Biochemist: The target is a putative Fis-like DNA-binding protein: MNRRIRLNGSNEIGRSVEKSLDEYFRKLDGEPAHNVYEMVIGHVERALLSSIMERAGHNQTHAADMLGMNRNTLRAKLVKYKLA

The starting antibody Fv, numbered sequentially along each chain, is: VH: EVQLVESGGGLVQPGGSLRLSCAASGFIFSLFLMNWVRQAPGKGLEWVGEIHGSADGGTTHYAESVKGRFTISRDDSKNSLYLQMNSLKTEDTAVYYCARAPLPWATDPDDPYTKMPWGQGTTVTVSS VL: DIVMTQTPLSLSVTPGQPASISCKSSQSLDDEIASLILNWVLQKPGQSPQRLIYEVSKRDSGVPDRFSGSGSGTDFTLKISRVEAEDVGVYYCMQSRLTSTFGQGTKLEIK

Modelled complex:
Amino acid sequence: MNRRIRLNGSNEIGRSVEKSLDEYFRKLDGEPAHNVYEMVIGHVERALLSSIMERAGHNQTHAADMLGMNRNTLRAKLVKYKLA
Amino acid sequence: EVQLVESGGGLVQPGGSLRLSCAASGFIFSLFLMNWVRQAPGKGLEWVGEIHGSADGGTTHYAESVKGRFTISRDDSKNSLYLQMNSLKTEDTAVYYCARAPLPWATDPDDPYTKMPWGQGTTVTVSS
Amino acid sequence: DIVMTQTPLSLSVTPGQPASISCKSSQSLDDEIASLILNWVLQKPGQSPQRLIYEVSKRDSGVPDRFSGSGSGTDFTLKISRVEAEDVGVYYCMQSRLTSTFGQGTKLEIK
Repeated sequence: MNRRIRLNGSNEIGRSVEKSLDEYFRKLDGEPAHNVYEMVIGHVERALLSSIMERAGHNQTHAADMLGMNRNTLRAKLVKYKLA
Repeated sequence: EVQLVESGGGLVQPGGSLRLSCAASGFIFSLFLMNWVRQAPGKGLEWVGEIHGSADGGTTHYAESVKGRFTISRDDSKNSLYLQMNSLKTEDTAVYYCARAPLPWATDPDDPYTKMPWGQGTTVTVSS
Repeated sequence: DIVMTQTPLSLSVTPGQPASISCKSSQSLDDEIASLILNWVLQKPGQSPQRLIYEVSKRDSGVPDRFSGSGSGTDFTLKISRVEAEDVGVYYCMQSRLTSTFGQGTKLEIK
């Protein structure tokens, strides 16, 4: 790209992703990148689920309602990320 | 190219302490959950505990047999995993392995992040 | 903690014959959970452990297709369709939810 697109202050999530990618590519130091899409989505999803579970007092039904997610889907994702 | 090398094993008296290290190379250490697994002489594998990647908050979990006596830590600037063992018992005599967990979203068997590499182990002997 | 119980603890198999190892979990694992946490590990003589099967039935890279994993609920199975000399070692089932546990191991030997 000729110029990096900046995500302004109205999109804090987007800027955090940009910062994480900059650090990730710096740490690679010329090595091939692997599964960047899944890495980004996976880290964001884990952080989201962890945060909502805390706010829901670790009640999966309450957390699923807050997330707008099916309870069984939430349960599988929590196991996937070793959060339950 | 992934390498995990344990060190710090040795002979220690019951009630003593020992600190094991695992030096990691060939991957971005801070992304990965790391495990300690041990094997007593002539016995099977026993999971000791884990530490999540620093990117995931560095949470630890322990086997009941070591909880309160062992502490897992990491230093991402040194690509190093540690196991602090206190109040050692003769039952803690084992070869201690470090192992890297795969990333939870990696499912393709040919993806290097799907793999679970193990170190060669370091021997701890707890004896009077 | 989820306890994993293996049977048999020892197998002696003629080369070319099949082998089957059973692993039972102390808690029922529905299929979606099992496919996230259930693994098989092999330790060959004098070597560090290596994972063979993950997510109940997926072979790691380089694992021959004579190895297959299956199971649901509490009952999981590792099968070797034709045992070869290089297959000797100790096989462990393993679960990795919040804590991890191994089965006792099954020692495979060649007759």

Structural biologist: Every structure and outcome we discuss is predicted by computation rather than measured at the bench.

Biochemist: What do H:Tyr113His in the heavy chain and L:Ser96Thr in the light chain do?

Structural biologist: H:Tyr113, in CDR-H3, rests against target His34, and L:Ser96, in CDR-L3, grazes target Lys82. The variant ranks higher than the start and becomes the template. H:His113 keeps the His34 contact, while L:Thr96 makes a backbone hydrogen bond to Lys82. Branched threonine may steady its loop, though either mutation could supply the gain.

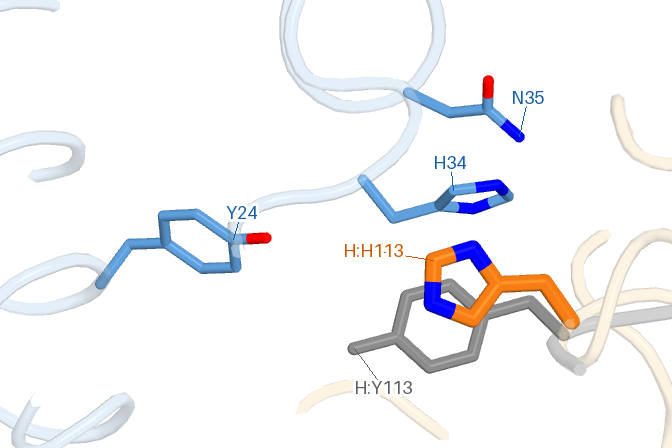
H:Tyr113His is shown with the old side chain gray, the new one orange, and target Tyr24, His34 and Asn35 blue. Only one of the repeated predictions is pictured each time, with dashes for its possible hydrogen bonds; the text goes by what most predictions agree on, which may be fewer bonds.

Biochemist: What about H:Ile28Val with L:Ser35Ala?

Structural biologist: H:Ile28, in CDR-H1, touches target Tyr24 and Leu28, while L:Ser35, in CDR-L1, has no consistent partner. The pair is predicted to be tolerated, ranking about level, so the template stays. H:Val28 meets target Tyr24 and Lys27, and L:Ala35 remains unengaged. This patch seems to accept either branched hydrophobic residue.

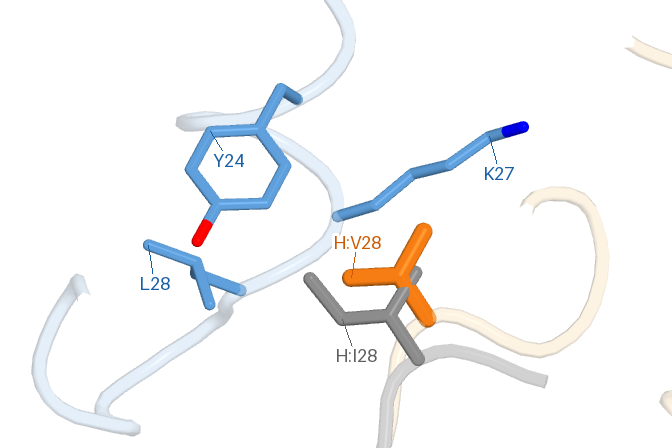
H:Ile28Val appears beside target Tyr24, Lys27 and Leu28.

Biochemist: And H:Ala55Val with H:Leu103Pro?

Structural biologist: H:Ala55, in CDR-H2, only brushes target His43, and H:Leu103, in CDR-H3, makes no lasting target contact. Predicted affinity rises, and both mutations join the template. H:Val55 now sits against His43, H:Trp105 gains a hydrogen bond to His43 and contact with target Asn35, and L:Leu98 reaches target Leu83. Valine may fill a gap while proline, still off the target, stiffens CDR-H3, but their contributions are not separated.

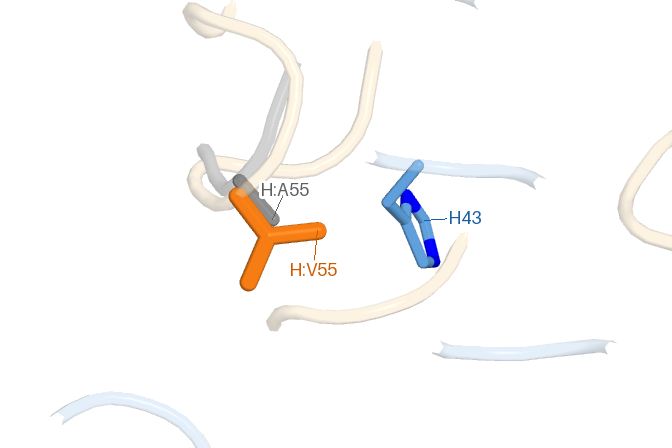
H:Ala55Val is drawn with target His43.

Biochemist: How do H:Asp56Tyr and H:Trp105Phe fare?

Structural biologist: H:Asp56, in CDR-H2, hydrogen-bonds to target His43 and lies against target Arg46, which its backbone also bonds to. H:Trp105 covers target Asn35, Glu38, Met39 and Gly42 and bonds to His43. The variant scores far below the template, with no reliable binding arrangement. Phenylalanine lacks tryptophan's breadth and ring NH, and tyrosine replaces a compact acid with bulk, so both are plausible causes.

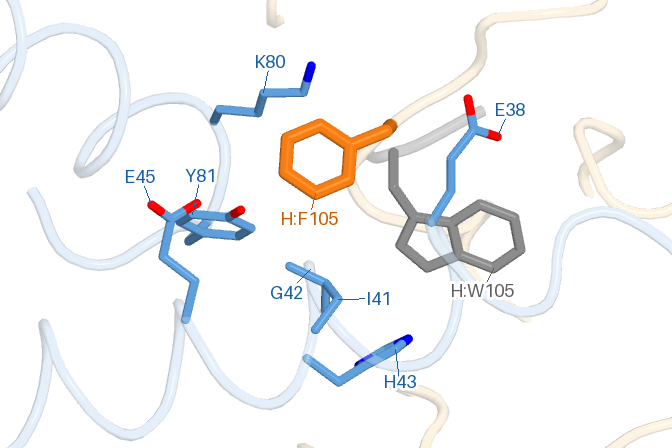
H:Trp105Phe is shown among target residues including Glu38, Gly42, His43 and Tyr81.

Biochemist: What happens with H:His52Arg and L:Ser100Phe?

Structural biologist: H:His52, in CDR-H2, hydrogen-bonds to target Arg46 and touches target Lys82, which L:Ser100 in CDR-L3 just reaches. This is a large predicted loss. Neither new residue holds a target contact, H:Asp56 loses its backbone bond to Arg46, and H:Trp105 loses its contact with target Asn35 and its bond to target His43. Arginine may be repelled by the two basic target residues, and phenylalanine may be too large.

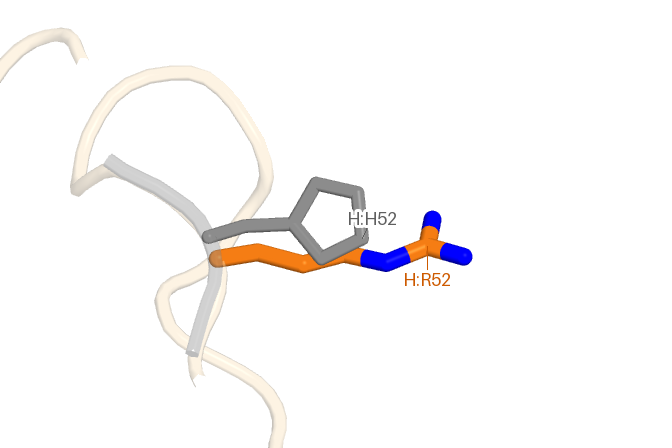
H:His52Arg is shown with the old binder laid onto the new pose and no target residue near enough to draw.

Biochemist: What about H:Asp56Glu with L:Asp30Glu?

Structural biologist: H:Asp56 engages target His43 and Arg46, and L:Asp30, in CDR-L1, forms a salt bridge with target Arg75. The variant ranks lower. L:Glu30 keeps the bridge and H:Glu56 keeps both neighbours, but the hydrogen bonds to His43 from that position and from H:Trp105 disappear. With charge unchanged, the extra length probably disturbs the local geometry.

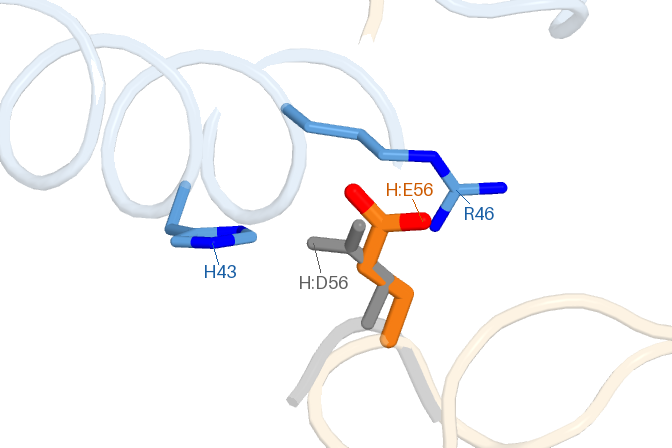
H:Asp56Glu appears with target His43 and Arg46.

Biochemist: And H:Asp56Tyr with L:Asp30Glu?

Structural biologist: The template's aspartates again face target His43 and Arg46 on the heavy side and target Arg75 on the light. Predicted affinity falls steeply, and no dependable complex emerges. Only H:Tyr56 distinguishes this from the previous variant, so tyrosine is less favored than glutamate here, perhaps through crowding or lost charge beside Arg46.

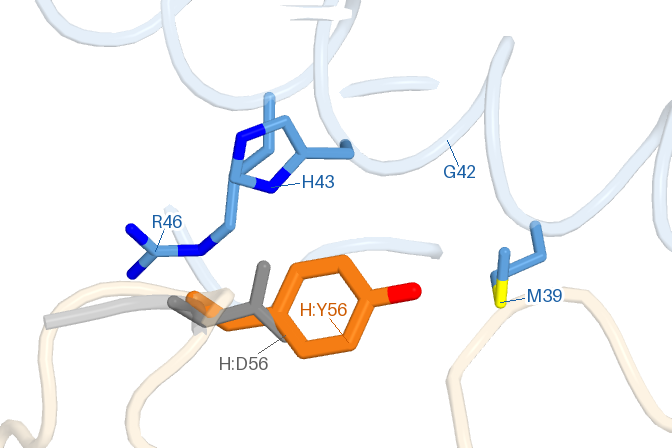
H:Asp56Tyr is drawn with target Met39, Gly42, His43 and Arg46.

Biochemist: What comes of H:Ser30Gln and H:Trp105Met?

Structural biologist: H:Ser30, in CDR-H1, hydrogen-bonds to target Lys27, and H:Trp105 spans the target patch from Asn35 to His43. The pair is predicted to be severely damaging. H:Gln30 preserves its bond, while H:Met105 touches target Glu38, Ile41, Gly42 and Tyr81 without bonding to His43. H:Leu31 meets His43, L:Leu98 leaves target Leu83, and H:Asp111 approaches the like-charged Glu38. Losing the flat indole may let the interface shift.

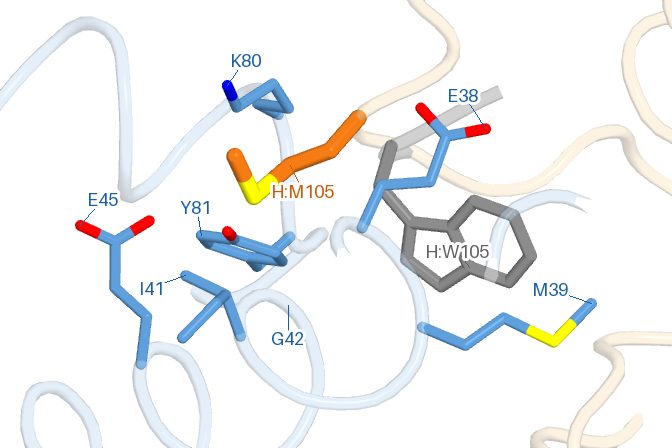
H:Trp105Met is shown among target residues including Glu38, Ile41, Gly42 and Tyr81.

Biochemist: How about H:Pro112Tyr with L:Arg97Trp?

Structural biologist: H:Pro112, in CDR-H3, leans on target His34. L:Arg97, in CDR-L3, touches target Val79 and Ala84, bonds to the Ala84 backbone, and uses its own backbone to bond to target Lys82, although it lies near the like-charged target Arg75. The variant ranks far lower. H:Tyr112 retains His34, but L:Trp97 keeps only Val79. Elsewhere, H:Ser30, L:Leu36 and L:Leu98 lose their links to target Lys27, Val79 and Leu83, respectively. Arginine's hydrogen bonding may outweigh its charge penalty.

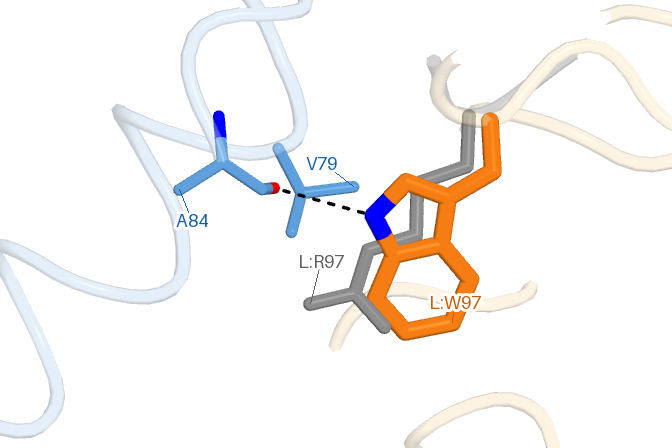
L:Arg97Trp appears beside target Val79 and Ala84.

Biochemist: What do H:Trp105Phe and L:Arg97Gly give?

Structural biologist: H:Trp105 lies on the target helix around Gly42, and L:Arg97 holds target Val79, Lys82 and Ala84. The predicted loss is large, and the binder's placement becomes uncertain. Shrinking both side chains probably weakens separate anchors at once.

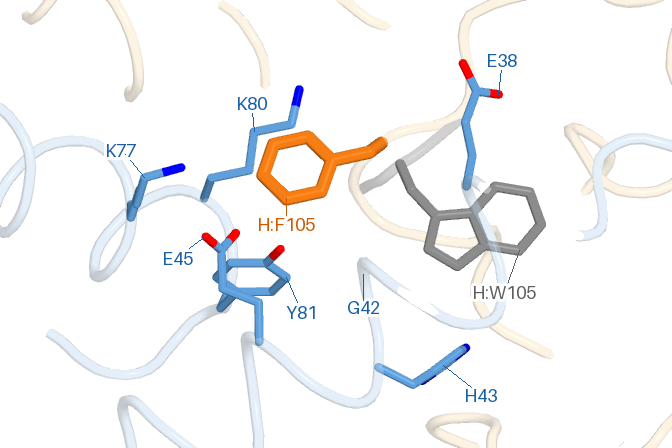
H:Trp105Phe is drawn with target residues including Glu38, His43, Lys80 and Tyr81.

Biochemist: And H:Asp111Pro with L:Leu36Ile?

Structural biologist: H:Asp111, in CDR-H3, hydrogen-bonds to target Asn35, and L:Leu36, in CDR-L1, contacts target Val79 and Lys80. This scores far below the template, with no trustworthy contacts to explain why. Proline removes a hydrogen-bonding side chain and could bend the loop, while isoleucine's different branching could spoil the fit.

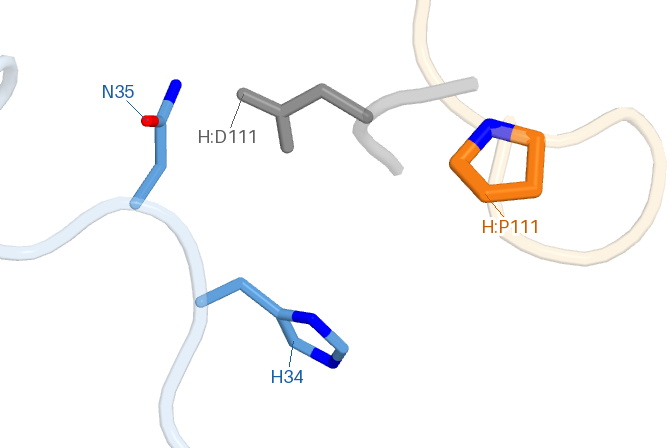
H:Asp111Pro is shown near target His34 and Asn35, with the variant laid onto the earlier design's pose.

Biochemist: Where do H:Leu33Trp and H:Pro112Asn land?

Structural biologist: H:Leu33, in CDR-H1, lies against target Lys82, and H:Pro112 against target His34. Predicted affinity falls sharply. H:Trp33 reaches target Tyr81 as well as Lys82, and H:Glu50 presses against that lysine, but H:Asn112 disengages. H:Ile28, H:His52 and H:Trp105 also lose target Leu28, Lys82 and Asn35, respectively. The larger ring may displace its neighbours, and removing proline may loosen CDR-H3.

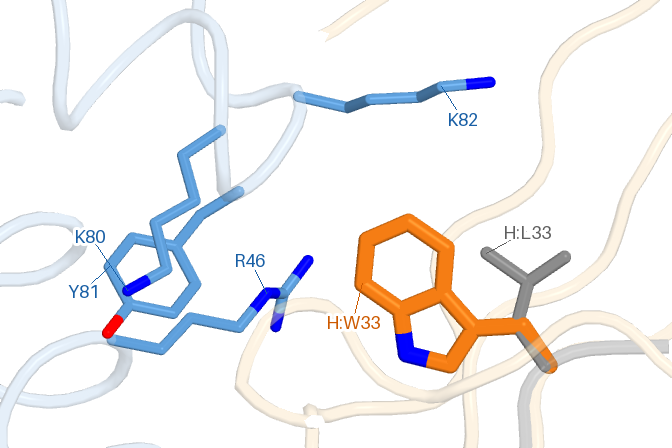
H:Leu33Trp appears with target Arg46, Lys80, Tyr81 and Lys82.

Biochemist: What about H:Asp111Ile and L:Ile33Glu?

Structural biologist: H:Asp111 bonds to target Asn35, while L:Ile33, in CDR-L1, nestles against target Arg75 and Val79. The mutations are predicted to be very damaging, and the model cannot settle on a complex. Plausibly, isoleucine cannot replace the polar bond, and glutamate suits the valine surface poorly despite the nearby arginine.

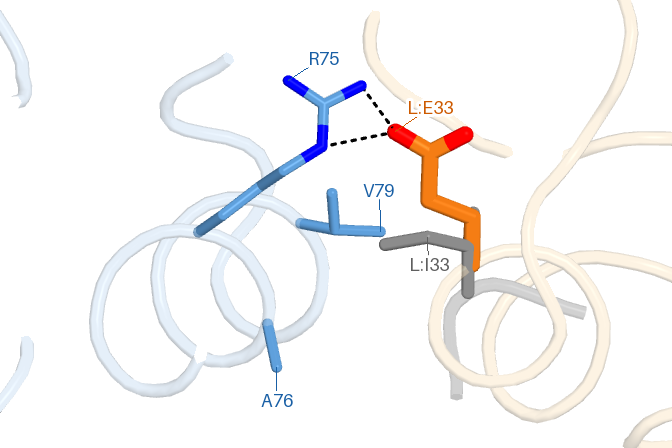
L:Ile33Glu is drawn with target Arg75, Ala76 and Val79.

Biochemist: How does H:Leu33Thr with L:Arg97Pro compare?

Structural biologist: Both original residues engage target Lys82, and L:Arg97 also contacts target Val79 and Ala84. The variant ranks much lower and has no credible docked structure. Threonine offers less hydrophobic surface, and proline might distort a backbone used for hydrogen bonding.

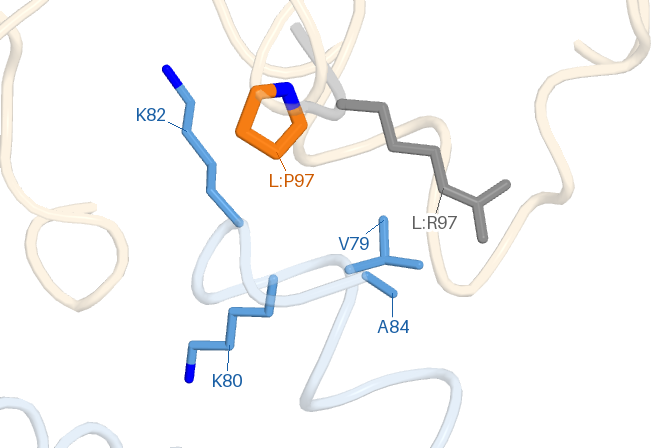
L:Arg97Pro is shown with target Val79, Lys80, Lys82 and Ala84.

Biochemist: And H:Asp56Phe with H:Trp105Phe?

Structural biologist: H:Asp56 and H:Trp105 both hydrogen-bond to target His43 and cover neighbouring parts of its helix. The result is a heavy predicted loss, with the binding geometry unresolved. Neither phenylalanine side chain can make those bonds, which may be the reason.

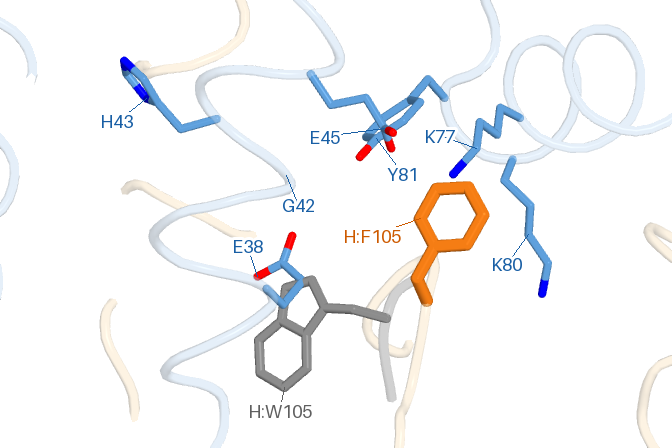
H:Trp105Phe appears among target residues including Glu38, Gly42, His43 and Glu45.

Biochemist: What happens with H:Ile28Val and H:Ser30Tyr?

Structural biologist: In this template H:Ile28 touches target Tyr24, Lys27 and Leu28, and H:Ser30 bonds to Lys27. The variant scores above the template and replaces it. H:Val28 keeps Tyr24 and Leu28, while H:Tyr30 lies against target Glu23 and Lys27 and hydrogen-bonds to the Tyr24 backbone. L:Leu98 loses target Leu83. Since H:Ile28Val appears in an earlier neutral pair, tyrosine's reach is the likelier cause, though no variant isolates it.

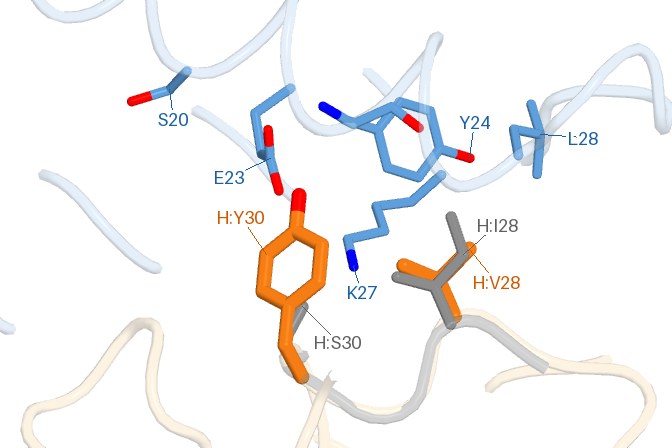
H:Ile28Val and H:Ser30Tyr are shown with target Ser20, Glu23, Tyr24, Lys27 and Leu28.

Biochemist: Which design is best overall?

Structural biologist: That one, which ranks far higher than the start and has a confidently predicted interface. It carries H:Ile28Val, H:Ser30Tyr, H:Ala55Val, H:Leu103Pro, H:Tyr113His and L:Ser96Thr: VH: EVQLVESGGGLVQPGGSLRLSCAASGFVFYLFLMNWVRQAPGKGLEWVGEIHGSVDGGTTHYAESVKGRFTISRDDSKNSLYLQMNSLKTEDTAVYYCARAPPPWATDPDDPHTKMPWGQGTTVTVSS VL: DIVMTQTPLSLSVTPGQPASISCKSSQSLDDEIASLILNWVLQKPGQSPQRLIYEVSKRDSGVPDRFSGSGSGTDFTLKISRVEAEDVGVYYCMQTRLTSTFGQGTKLEIK

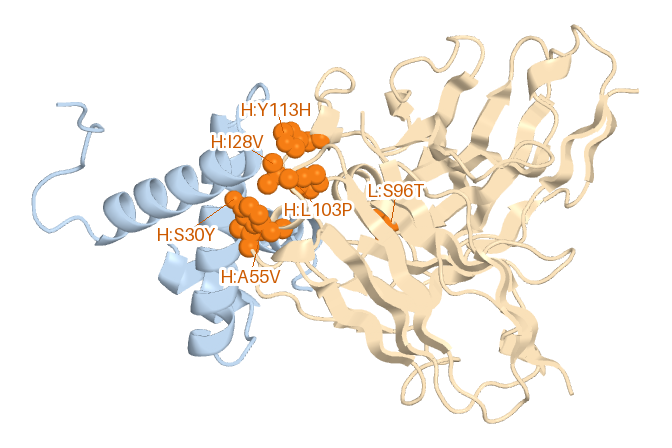
The whole final complex shows the target in pale blue, the binder in pale orange, and side chains that differ from the start as orange spheres.

Biochemist: So what does this target want from a binder?

Structural biologist: On the target helix from Glu38 to Arg46, the predictions favor a broad, hydrogen-bonding aromatic at H:Trp105, a short acid at H:Asp56 and a small hydrophobic residue at H:Val55. Around target Lys82, they favor a salt bridge from H:Glu50, moderately sized neighbours at H:Leu33 and H:His52, and backbone bonds from L:Thr96 and L:Arg97, with the arginine also bonding to target Ala84.

The favored design also sets aliphatic L:Ile33 and L:Leu36 against target Val79, acidic L:Asp30 against target Arg75, polar H:Asp111 against target Asn35, and the rings of H:Pro112 and H:His113 against target His34. Near target Tyr24 and Lys27 there appears to be room for change, including the larger H:Tyr30.

The predictions argue against shrinking H:Trp105, lengthening H:Asp56 or making it aromatic, replacing L:Arg97 or H:Asp111, and bringing bulk or positive charge to H:Leu33 and H:His52. Because the mutations come in pairs, that advice is firmest where several variants agree.